# Designing an antibody Fv against a DUF503 protein

The target is a DUF503 domain-containing protein from a Poribacteria bacterium.

Target sequence: MRIGICTLYLTISDSQSLKEKRQVLKSLKDQIRNKFNVSIAEVEGQNHRRQAKLGIACIDNDTQNANRVLSKVVSFVEQFRLAEMVNYEIEII

Starting Fv, numbered sequentially along its heavy (H:) and light (L:) chains: VH: EVQLVESGGGLVQPGGSLRLSCATSGFTFGKYWLSWVRQAPGKGLVWIGEVDRSGSLINYTPSLKDQFTISRDNAKNTLYLQMNSLRAEDTAVYYCTRVVLMIDGAIIFYIDYWGQGTLVTVSS VL: DIQMTQSPSSLSASVGDRVTITCRASQDIGKNLNWYQQKPGKAPKLLIYYTDSLESGVPSRFSGSGSGTDFTFTISSLQPEDIATYYCQQTFRKSSTFGQGTKLEIK

Structure prediction before any mutation:
């Protein structure tokens, strides 16, 4: 059993309020949950108007499968229209 | 009355550059995303790219992003398209468009107003 | 990029006919699809956004349906002023794309 952990560092430049940022992030998290078998939460930046840090976790049988799932999540987020991915980190434990 | 008026089109030689402008009026400019769409004579619509309300987030058709630069000036209510290294296949009518973004359970984008377009002709 | 394929490329129909145009996405786009009308020599005009929402001022004979990859645009009773080219547009990813268009003519 392996646990994959992905950290996403995002900028939501279009956001004009914390409420708008939260709506954007809710939509992104919902889309990820609907498409991928992962757990997702905002882990930092809840009070920052334009920045967000998302934590994503999955459980899989082996390292290769966990990494493949998280890499697909990263690719999905890279194409999300309302955010810019500044950085990401993947760790398999 | 919502107006989007493109200007700066014309004849340009291959390899040349051109800057298009879109002057807007009749709406709160800073509340909308904006985009550029082109149409070669007798052909279909090709999406070029878009810019968010602040001008910070800009998305492009990947094959065009090294050639075109979109910007906006919210103080002048104007959208810009900088076109570089122009080729014959860049000959088209270029449309300025107003984009609505709605976030209510879903993220919804659509073009609700189009300018009349400006013709760019790239010819030797 | 997400490819959008419209069918048919052209069609002719009589006034009063039901007209159907389809748009297929190369991947699941949810309901992120719009329909535009372009009359000859004019800029395009929005008819339908988000698959099935009618833009204000657009006649009720126009409708849209579908989800995922398969979408349908319908004119319930064709009128002479509906001669145009119709385009679908996906808005799901950072790079939006249009279908190639469907040219509609009156017999």
């Amino acid at each position: 059993m392996r646990i994959g952990i992905c950290t996403l560092y995002l900028t939501i430049s279009d956001s004009q309020s914390l409420k708008e940022k939260r709506q954007v992030l809710k939509s992104l998290k919902d889309q990820i949950r609907n498409k991928f078998n992962v757990s997702i939460a905002e882990v930092e930046g809840q009070n920052h108007r334009r920045q967000a840090k998302l934590g994503i976790a999955c459980i899989d049988n082996d390292t290769q499968n966990a990494n493949r799932v998280l890499s697909k999540v990263v690719s999905f987020v890279e194409q999300f229209r309302l955010a810019e991915m500044v950085n990401y980190e993947i760790e398999i434990i | 009355e919502v107006q989007l008026v493109e200007s700066g089109g014309g004849l340009v030689q291959p390899g040349g550059s051109l800057r298009l402008s879109c002057a807007t009026s009749g709406f709160t400019f800073g509340k909308y995303w904006l985009s550029w769409v082109r149409q070669a004579p007798g052909k279909g619509l090709v999406w070029i790219g878009e810019v968010d309300r602040s001008g910070s987030l800009i998305n492009y058709t990947p094959s065009l992003k090294d050639q075109f630069t979109i910007s906006r000036d919210n103080a002048k209510n104007t959208l810009y398209l900088q076109m570089n290294s122009l080729r014959a296949e860049d000959t088209a009518v270029y449309y300025c468009t107003r984009v609505v973004l709605m976030i209510d359970g879903a993220i919804i984008f659509y073009i609700d107003y189009w300018g009349q377009g400006t013709l760019v002709t790239v010819s030797s | 990029d997400i490819q959008m394929t419209q069918s048919p490329s052209s069609l002719s129909a009589s006034v009063g006919d039901r007209v159907t145009i389809t748009c297929r996405a190369s991947q699941d786009i949810g309901k992120n699809l719009n329909w535009y009308q372009q009359k000859p020599g004019k800029a395009p005009k929005l008819l339908i956004y988000y698959t099935d929402s009618l833009e204000s001022g657009v006649p009720s004979r126009f409708s849209g349906s579908g989800s995922g990859t398969d979408f349908t645009f319908t004119i319930s009773s064709l009128q002479p002023e509906d001669i145009a080219t119709y385009y679908c547009q996906q808005t799901f990813r950072k790079s939006s794309t249009f279908g190639q268009g469907t040219k509609l003519e009156i017999k």

Every structure and binding effect here comes from computation, not experiment.

## Trial 1

Compared with the starting design, does H:I103V improve binding?

Prediction: No, computed binding is on a par, so isoleucine stays. Both side chains rest against the target's Gln23 from CDR-H3, suggesting that isoleucine's extra carbon adds little.

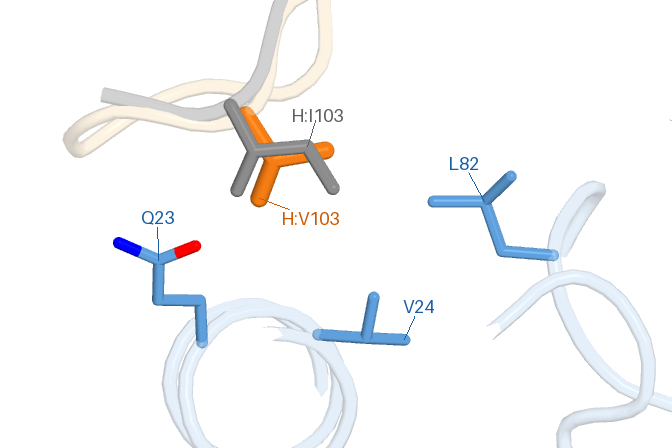
H:I103V near Gln23, Val24 and Leu82, with the old side chain gray, the new one orange and target residues blue. Throughout, dashed lines are the polar contacts of just the one model drawn; a bond that most other predictions lack is treated as absent in the text.

## Trial 2

Would you expect H:R53K with H:I103H to help the binder engage?

Prediction: No, the pair should hinder engagement and is dropped. In CDR-H2, H:Arg53 forms salt bridges to target Asp14 and Glu20 and touches Gln16; lysine holds only Asp14. H:His103 adds a hydrogen bond to Gln23, but either mutation could cause the decline.

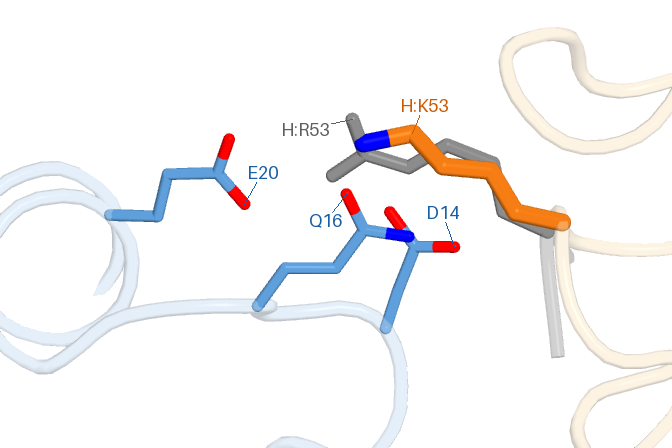
H:R53K beside target Asp14, Gln16 and Glu20.

## Trial 3

Does binding rise after H:I103K, H:I107S and L:R93G?

Prediction: No, modelled binding falls. H:Lys103 trades target Gln23 for salt bridges to Asp14 and Glu20. H:Ser107 hydrogen-bonds to Ser27 but gives up isoleucine's packing against Ser27, Phe80 and Leu82, while L:Gly93 only grazes Gln79, where arginine packed. The new polar contacts may not repay the lost packing.

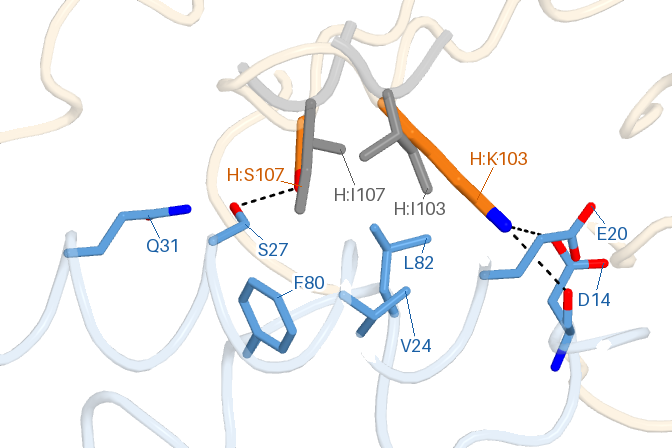
H:I107S and H:I103K among target Asp14, Glu20, Ser27, Phe80 and Leu82.

## Trial 4

Does the variant with H:R53A and H:I107L lose affinity?

Prediction: No, predicted affinity is preserved, though neither mutation is kept. H:Leu107 covers the same three target residues as isoleucine. H:Ala53 loses all of arginine's contacts, and H:Trp33 shifts from target Asp14 to Ser13. New contacts, including a hydrogen bond from H:Ser56 to target Arg50, may compensate.

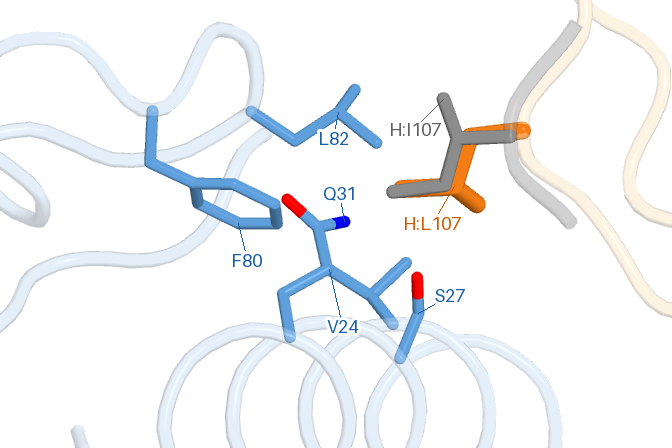
H:I107L beside target Ser27, Phe80 and Leu82.

## Trial 5

Do H:R53T, H:N59G and H:F109M improve on the best design so far?

Prediction: No, computed binding declines. H:Thr53 offers a hydrogen bond to target Asp14 in place of the salt bridges. H:Gly59 loses a faint touch on Arg81, and H:Met109 keeps phenylalanine's contact with Arg81 but not Leu82. These losses cannot be weighed separately.

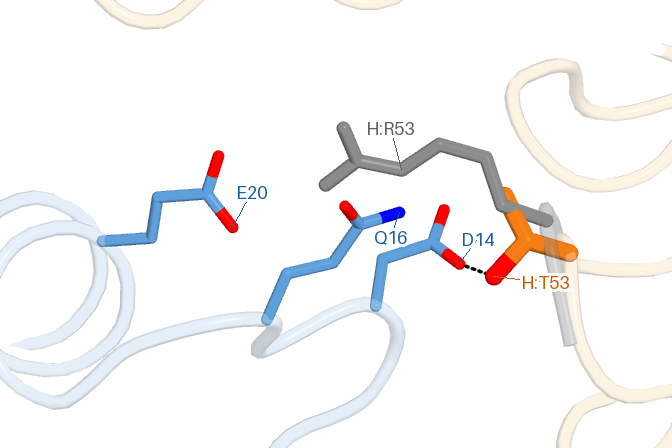
H:R53T beside target Asp14, Gln16 and Glu20.

## Trial 6

Should H:R53Q, H:N59L and L:R93P help the binder engage?

Prediction: No, they should hinder engagement severely. The original residues meet target Asp14, Gln16, Glu20, Gln79 and, faintly, Arg81. The variant cannot be placed reliably on the target, so there are no new contacts to explain the result.

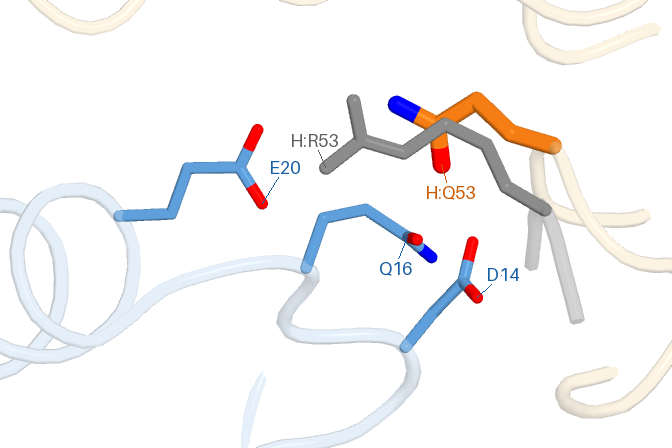
H:R53Q with target Asp14, Gln16 and Glu20.

## Trial 7

Does binding rise after H:I103L?

Prediction: Yes, modelled binding rises, making this the best design so far. Isoleucine reached only target Gln23; leucine lies against Glu20, Gln23 and Val24, and its backbone hydrogen-bonds to Gln23. The two are isomers, so moving the branch away from the backbone probably improves the fit to this helix.

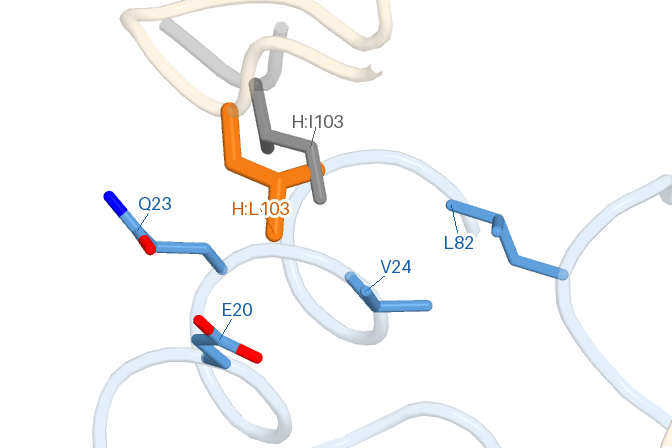
H:I103L beside target Glu20, Gln23 and Val24.

## Trial 8

Does the L:T91V variant lose affinity?

Prediction: No, predicted affinity is preserved, and threonine stays. This CDR-L3 position hydrogen-bonds to target Arg81 through its backbone, which either residue can do. Valine adds packing against Arg81, perhaps offset as H:Asp52 lets go of target Ser13 and H:Leu57 of Glu84.

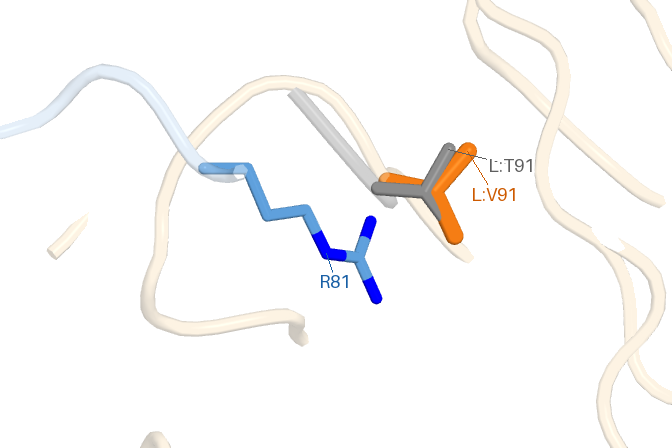
L:T91V beside target Arg81.

## Trial 9

Compared with the best design so far, do H:F29S, L:T91V and L:R93T improve binding?

Prediction: Yes, computed binding improves, and all three are carried forward. L:Val91 and L:Lys94 gain packing against target Arg81, while L:Thr93 meets Gln79 as arginine did. Position H:29 in CDR-H1 makes no lasting contact before or after. Since L:T91V alone was neutral, the gain probably needs at least one of the other mutations.

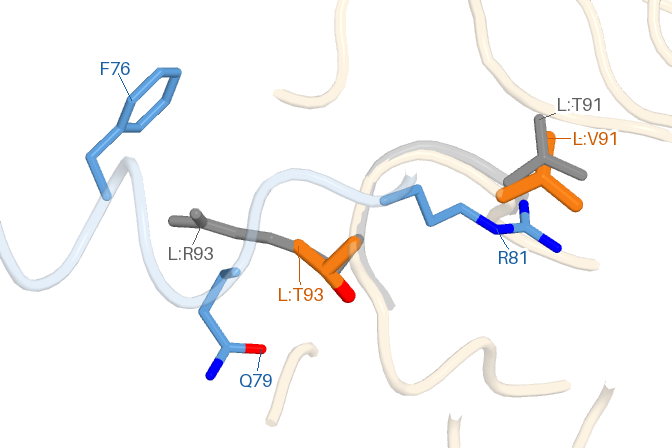
L:R93T and L:T91V near target Phe76, Gln79 and Arg81.

## Trial 10

Would you expect H:R53Y, H:L101H and H:I107L to help?

Prediction: No, they should greatly hinder engagement. H:Tyr53 loses the salt bridges and merely brushes target Asp14, which H:Trp33 also releases. H:Leu107 keeps isoleucine's contacts, and H:His101 still meets Leu82. Trial 4 tolerated H:I107L with the arginine removed, so suspicion falls on the bulky tyrosine or on polar histidine against hydrophobic Leu82.

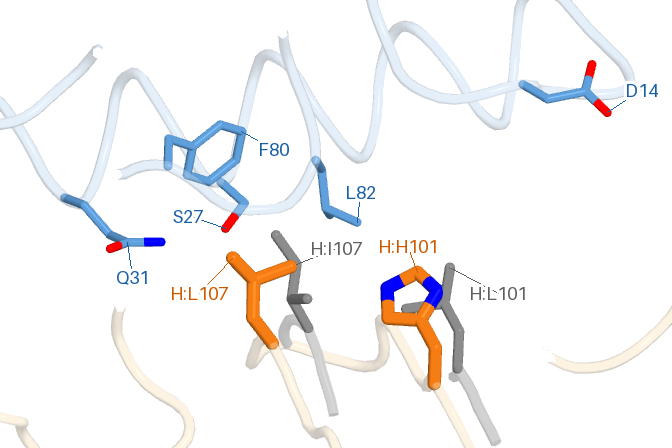
H:I107L and H:L101H near target Asp14, Ser27, Phe80 and Leu82.

## Trial 11

Does binding rise after H:L103F?

Prediction: No, modelled binding falls. Phenylalanine lies against target Glu20, Gln23 and Val24, but leucine's backbone hydrogen bond to Gln23 disappears. The ring may be too large to let the loop sit close to the helix.

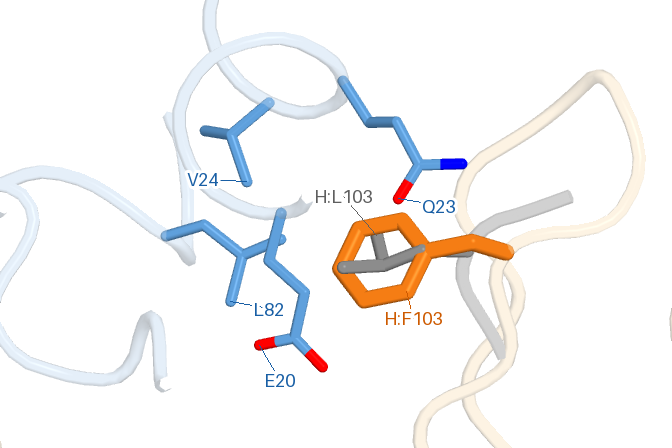
H:L103F beside target Glu20, Gln23 and Val24.

## Trial 12

Does the L:K94V variant lose affinity?

Prediction: Yes, it is expected to. L:Lys94 runs along target residues Glu78 to Arg81 and hydrogen-bonds to the backbones of Glu78 and Ala83. Valine retains the backbone-to-backbone bond with Gln79 and packing against Gln79 and Arg81, but loses the rest. Lysine's length and amino group both seem useful here.

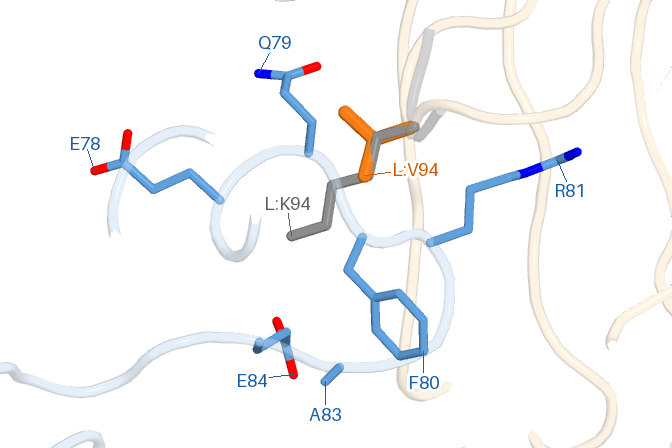
L:K94V beside the target stretch from Glu78 to Glu84.

## Trial 13

Do H:F109M and L:G30E improve on the best design so far?

Prediction: Yes, computed binding improves, and both are kept. H:Met109 holds target Arg81 and gives up Leu82. In CDR-L1, where glycine had no lasting contact, L:Glu30 skims Gln31 and Asn34, and L:Phe92 in CDR-L3 now also meets Gln31. This wider footprint may help, but neither mutation is tested alone.

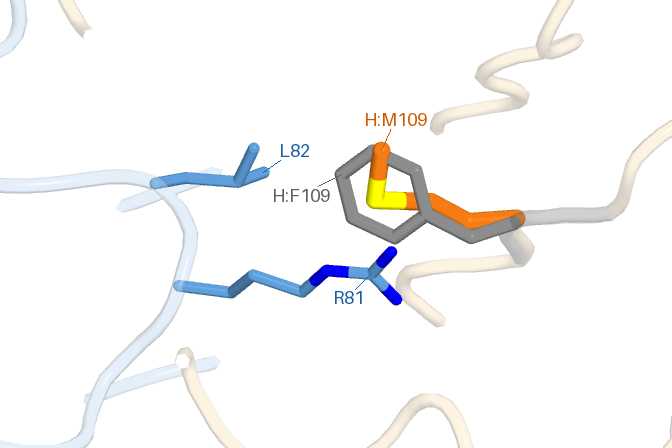
H:F109M beside target Arg81 and Leu82.

## Trial 14

Should H:L57I, L:F92Y and L:S96E help the binder engage?

Prediction: No, they should hinder engagement badly. L:Glu96 turns a faint contact with target Arg81 into a salt bridge, but H:Ile57 trades Leu82 for Ser13 and L:Tyr92 loses Gln31. L:Val91 also stops packing against Arg81, and L:Lys94 releases Ala83. Arg81 already pairs with H:Glu50, so another acid may add too little to cover these losses.

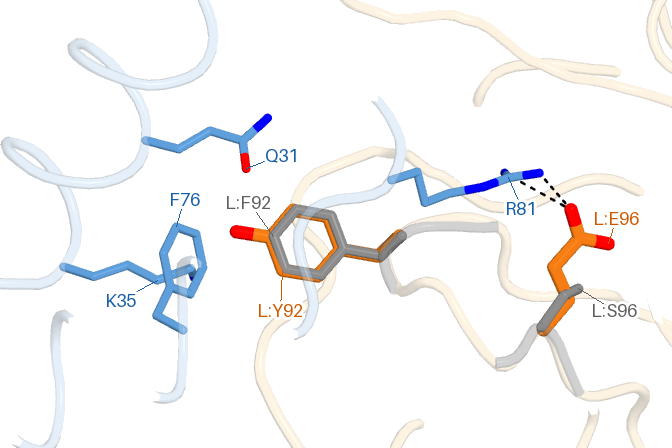
L:F92Y and L:S96E near target Gln31, Lys35, Phe76 and Arg81.

## Trial 15

Does binding rise after H:L57P and L:E30L?

Prediction: No, modelled binding falls. H:Pro57 keeps target Glu84 but loses Leu82. L:Leu30 settles against Gln31, which glutamate only skimmed, while L:Phe92 leaves it. The same two contacts vanished in trial 14, suggesting that one or both matter.

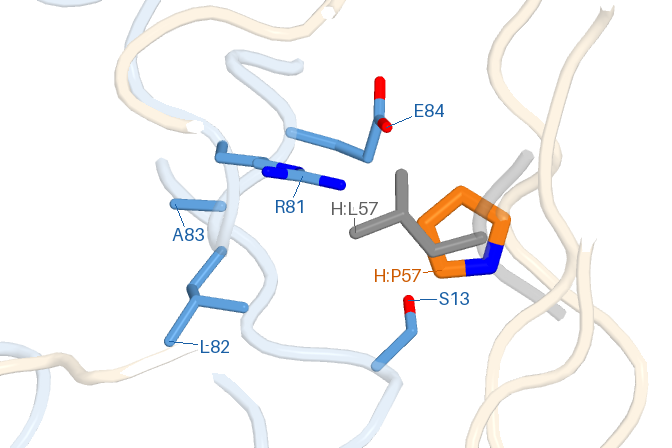
H:L57P near target Ser13, Leu82 and Glu84.

## Trial 16

Does the variant with H:R53K and H:L103I lose affinity?

Prediction: Yes, predicted affinity drops sharply. H:Lys53 keeps the salt bridge to target Asp14 but loses Gln16 and Glu20. H:Ile103 retreats to packing against Gln23 alone, undoing trial 7. Neither position now holds Glu20, which may contribute to the size of the drop.

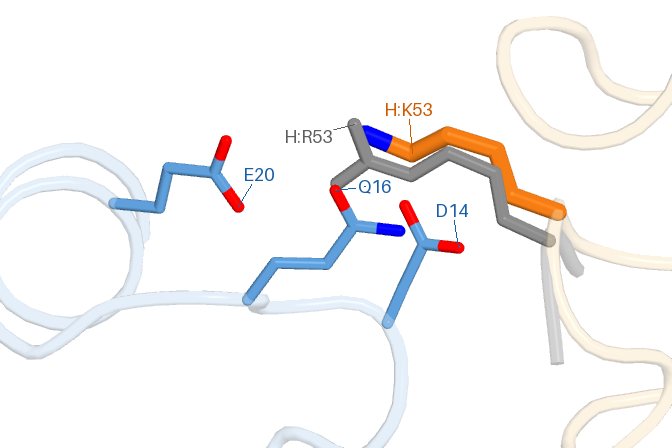
H:R53K with target Asp14, Gln16 and Glu20.

## Trial 17

Compared with the best design so far, does H:L101G improve binding?

Prediction: No, computed binding declines steeply. H:Leu101 presses against target Leu82, whereas glycine makes no stable contact. Removing the side chain probably leaves a hydrophobic gap and may also loosen CDR-H3.

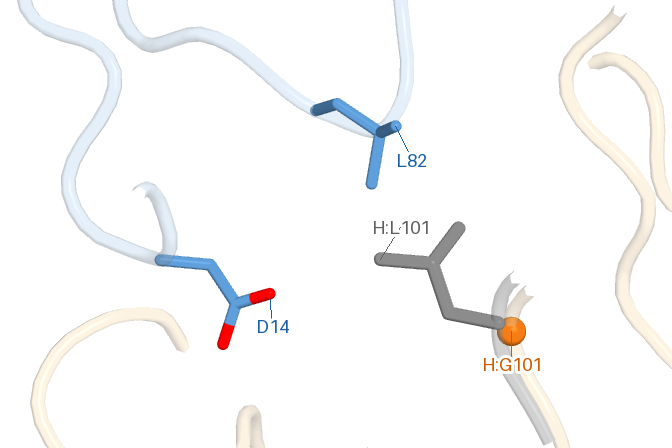
H:L101G beside target Asp14 and Leu82.

## What this target wants from a binder

The overall best design comes from trial 13 and is predicted to bind far better than the start, with a confidently modelled interface. It carries H:F29S, H:I103L, H:F109M, L:G30E, L:T91V and L:R93T.

Final sequence: VH: EVQLVESGGGLVQPGGSLRLSCATSGFTSGKYWLSWVRQAPGKGLVWIGEVDRSGSLINYTPSLKDQFTISRDNAKNTLYLQMNSLRAEDTAVYYCTRVVLMLDGAIIMYIDYWGQGTLVTVSS VL: DIQMTQSPSSLSASVGDRVTITCRASQDIEKNLNWYQQKPGKAPKLLIYYTDSLESGVPSRFSGSGSGTDFTFTISSLQPEDIATYYCQQVFTKSSTFGQGTKLEIK

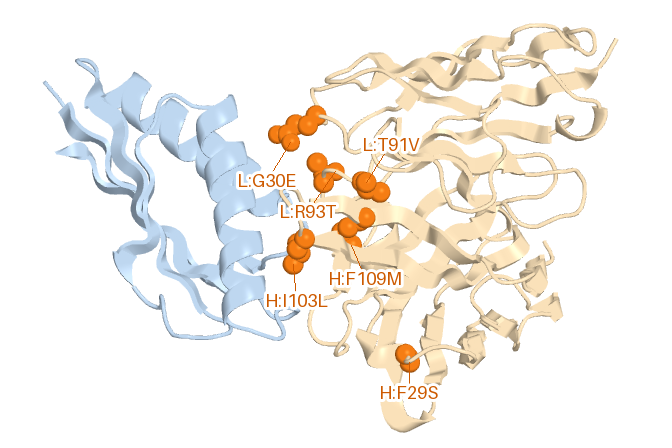
The final complex, with the target pale blue, the binder pale orange and side chains that differ from the start as orange spheres.

The predictions favor hydrophobic cover around target Leu82, supplied by H:Trp33, H:Leu57, H:Ile107 and, on the clearest evidence, H:Leu101. Against the helix bearing Glu20, Gln23 and Val24, they prefer leucine at H:103 to a β-branched side chain or a phenyl ring.

Among polar contacts, they favor lysine at L:94 to reach the target backbone at Glu78 and Ala83. Arginine at H:53 suits acidic Asp14 and Glu20, although alanine is tolerated alongside H:I107L. Target Arg81 is met by the charge of H:Glu50 and the nonpolar H:Met109 and L:Val91, while L:Phe92 spans Gln31 and Phe76.

The predictions argue against stripping the side chain from H:101, shortening L:Lys94 or enlarging H:Leu103. The combined mutations also caution against gaining a salt bridge at the expense of existing packing.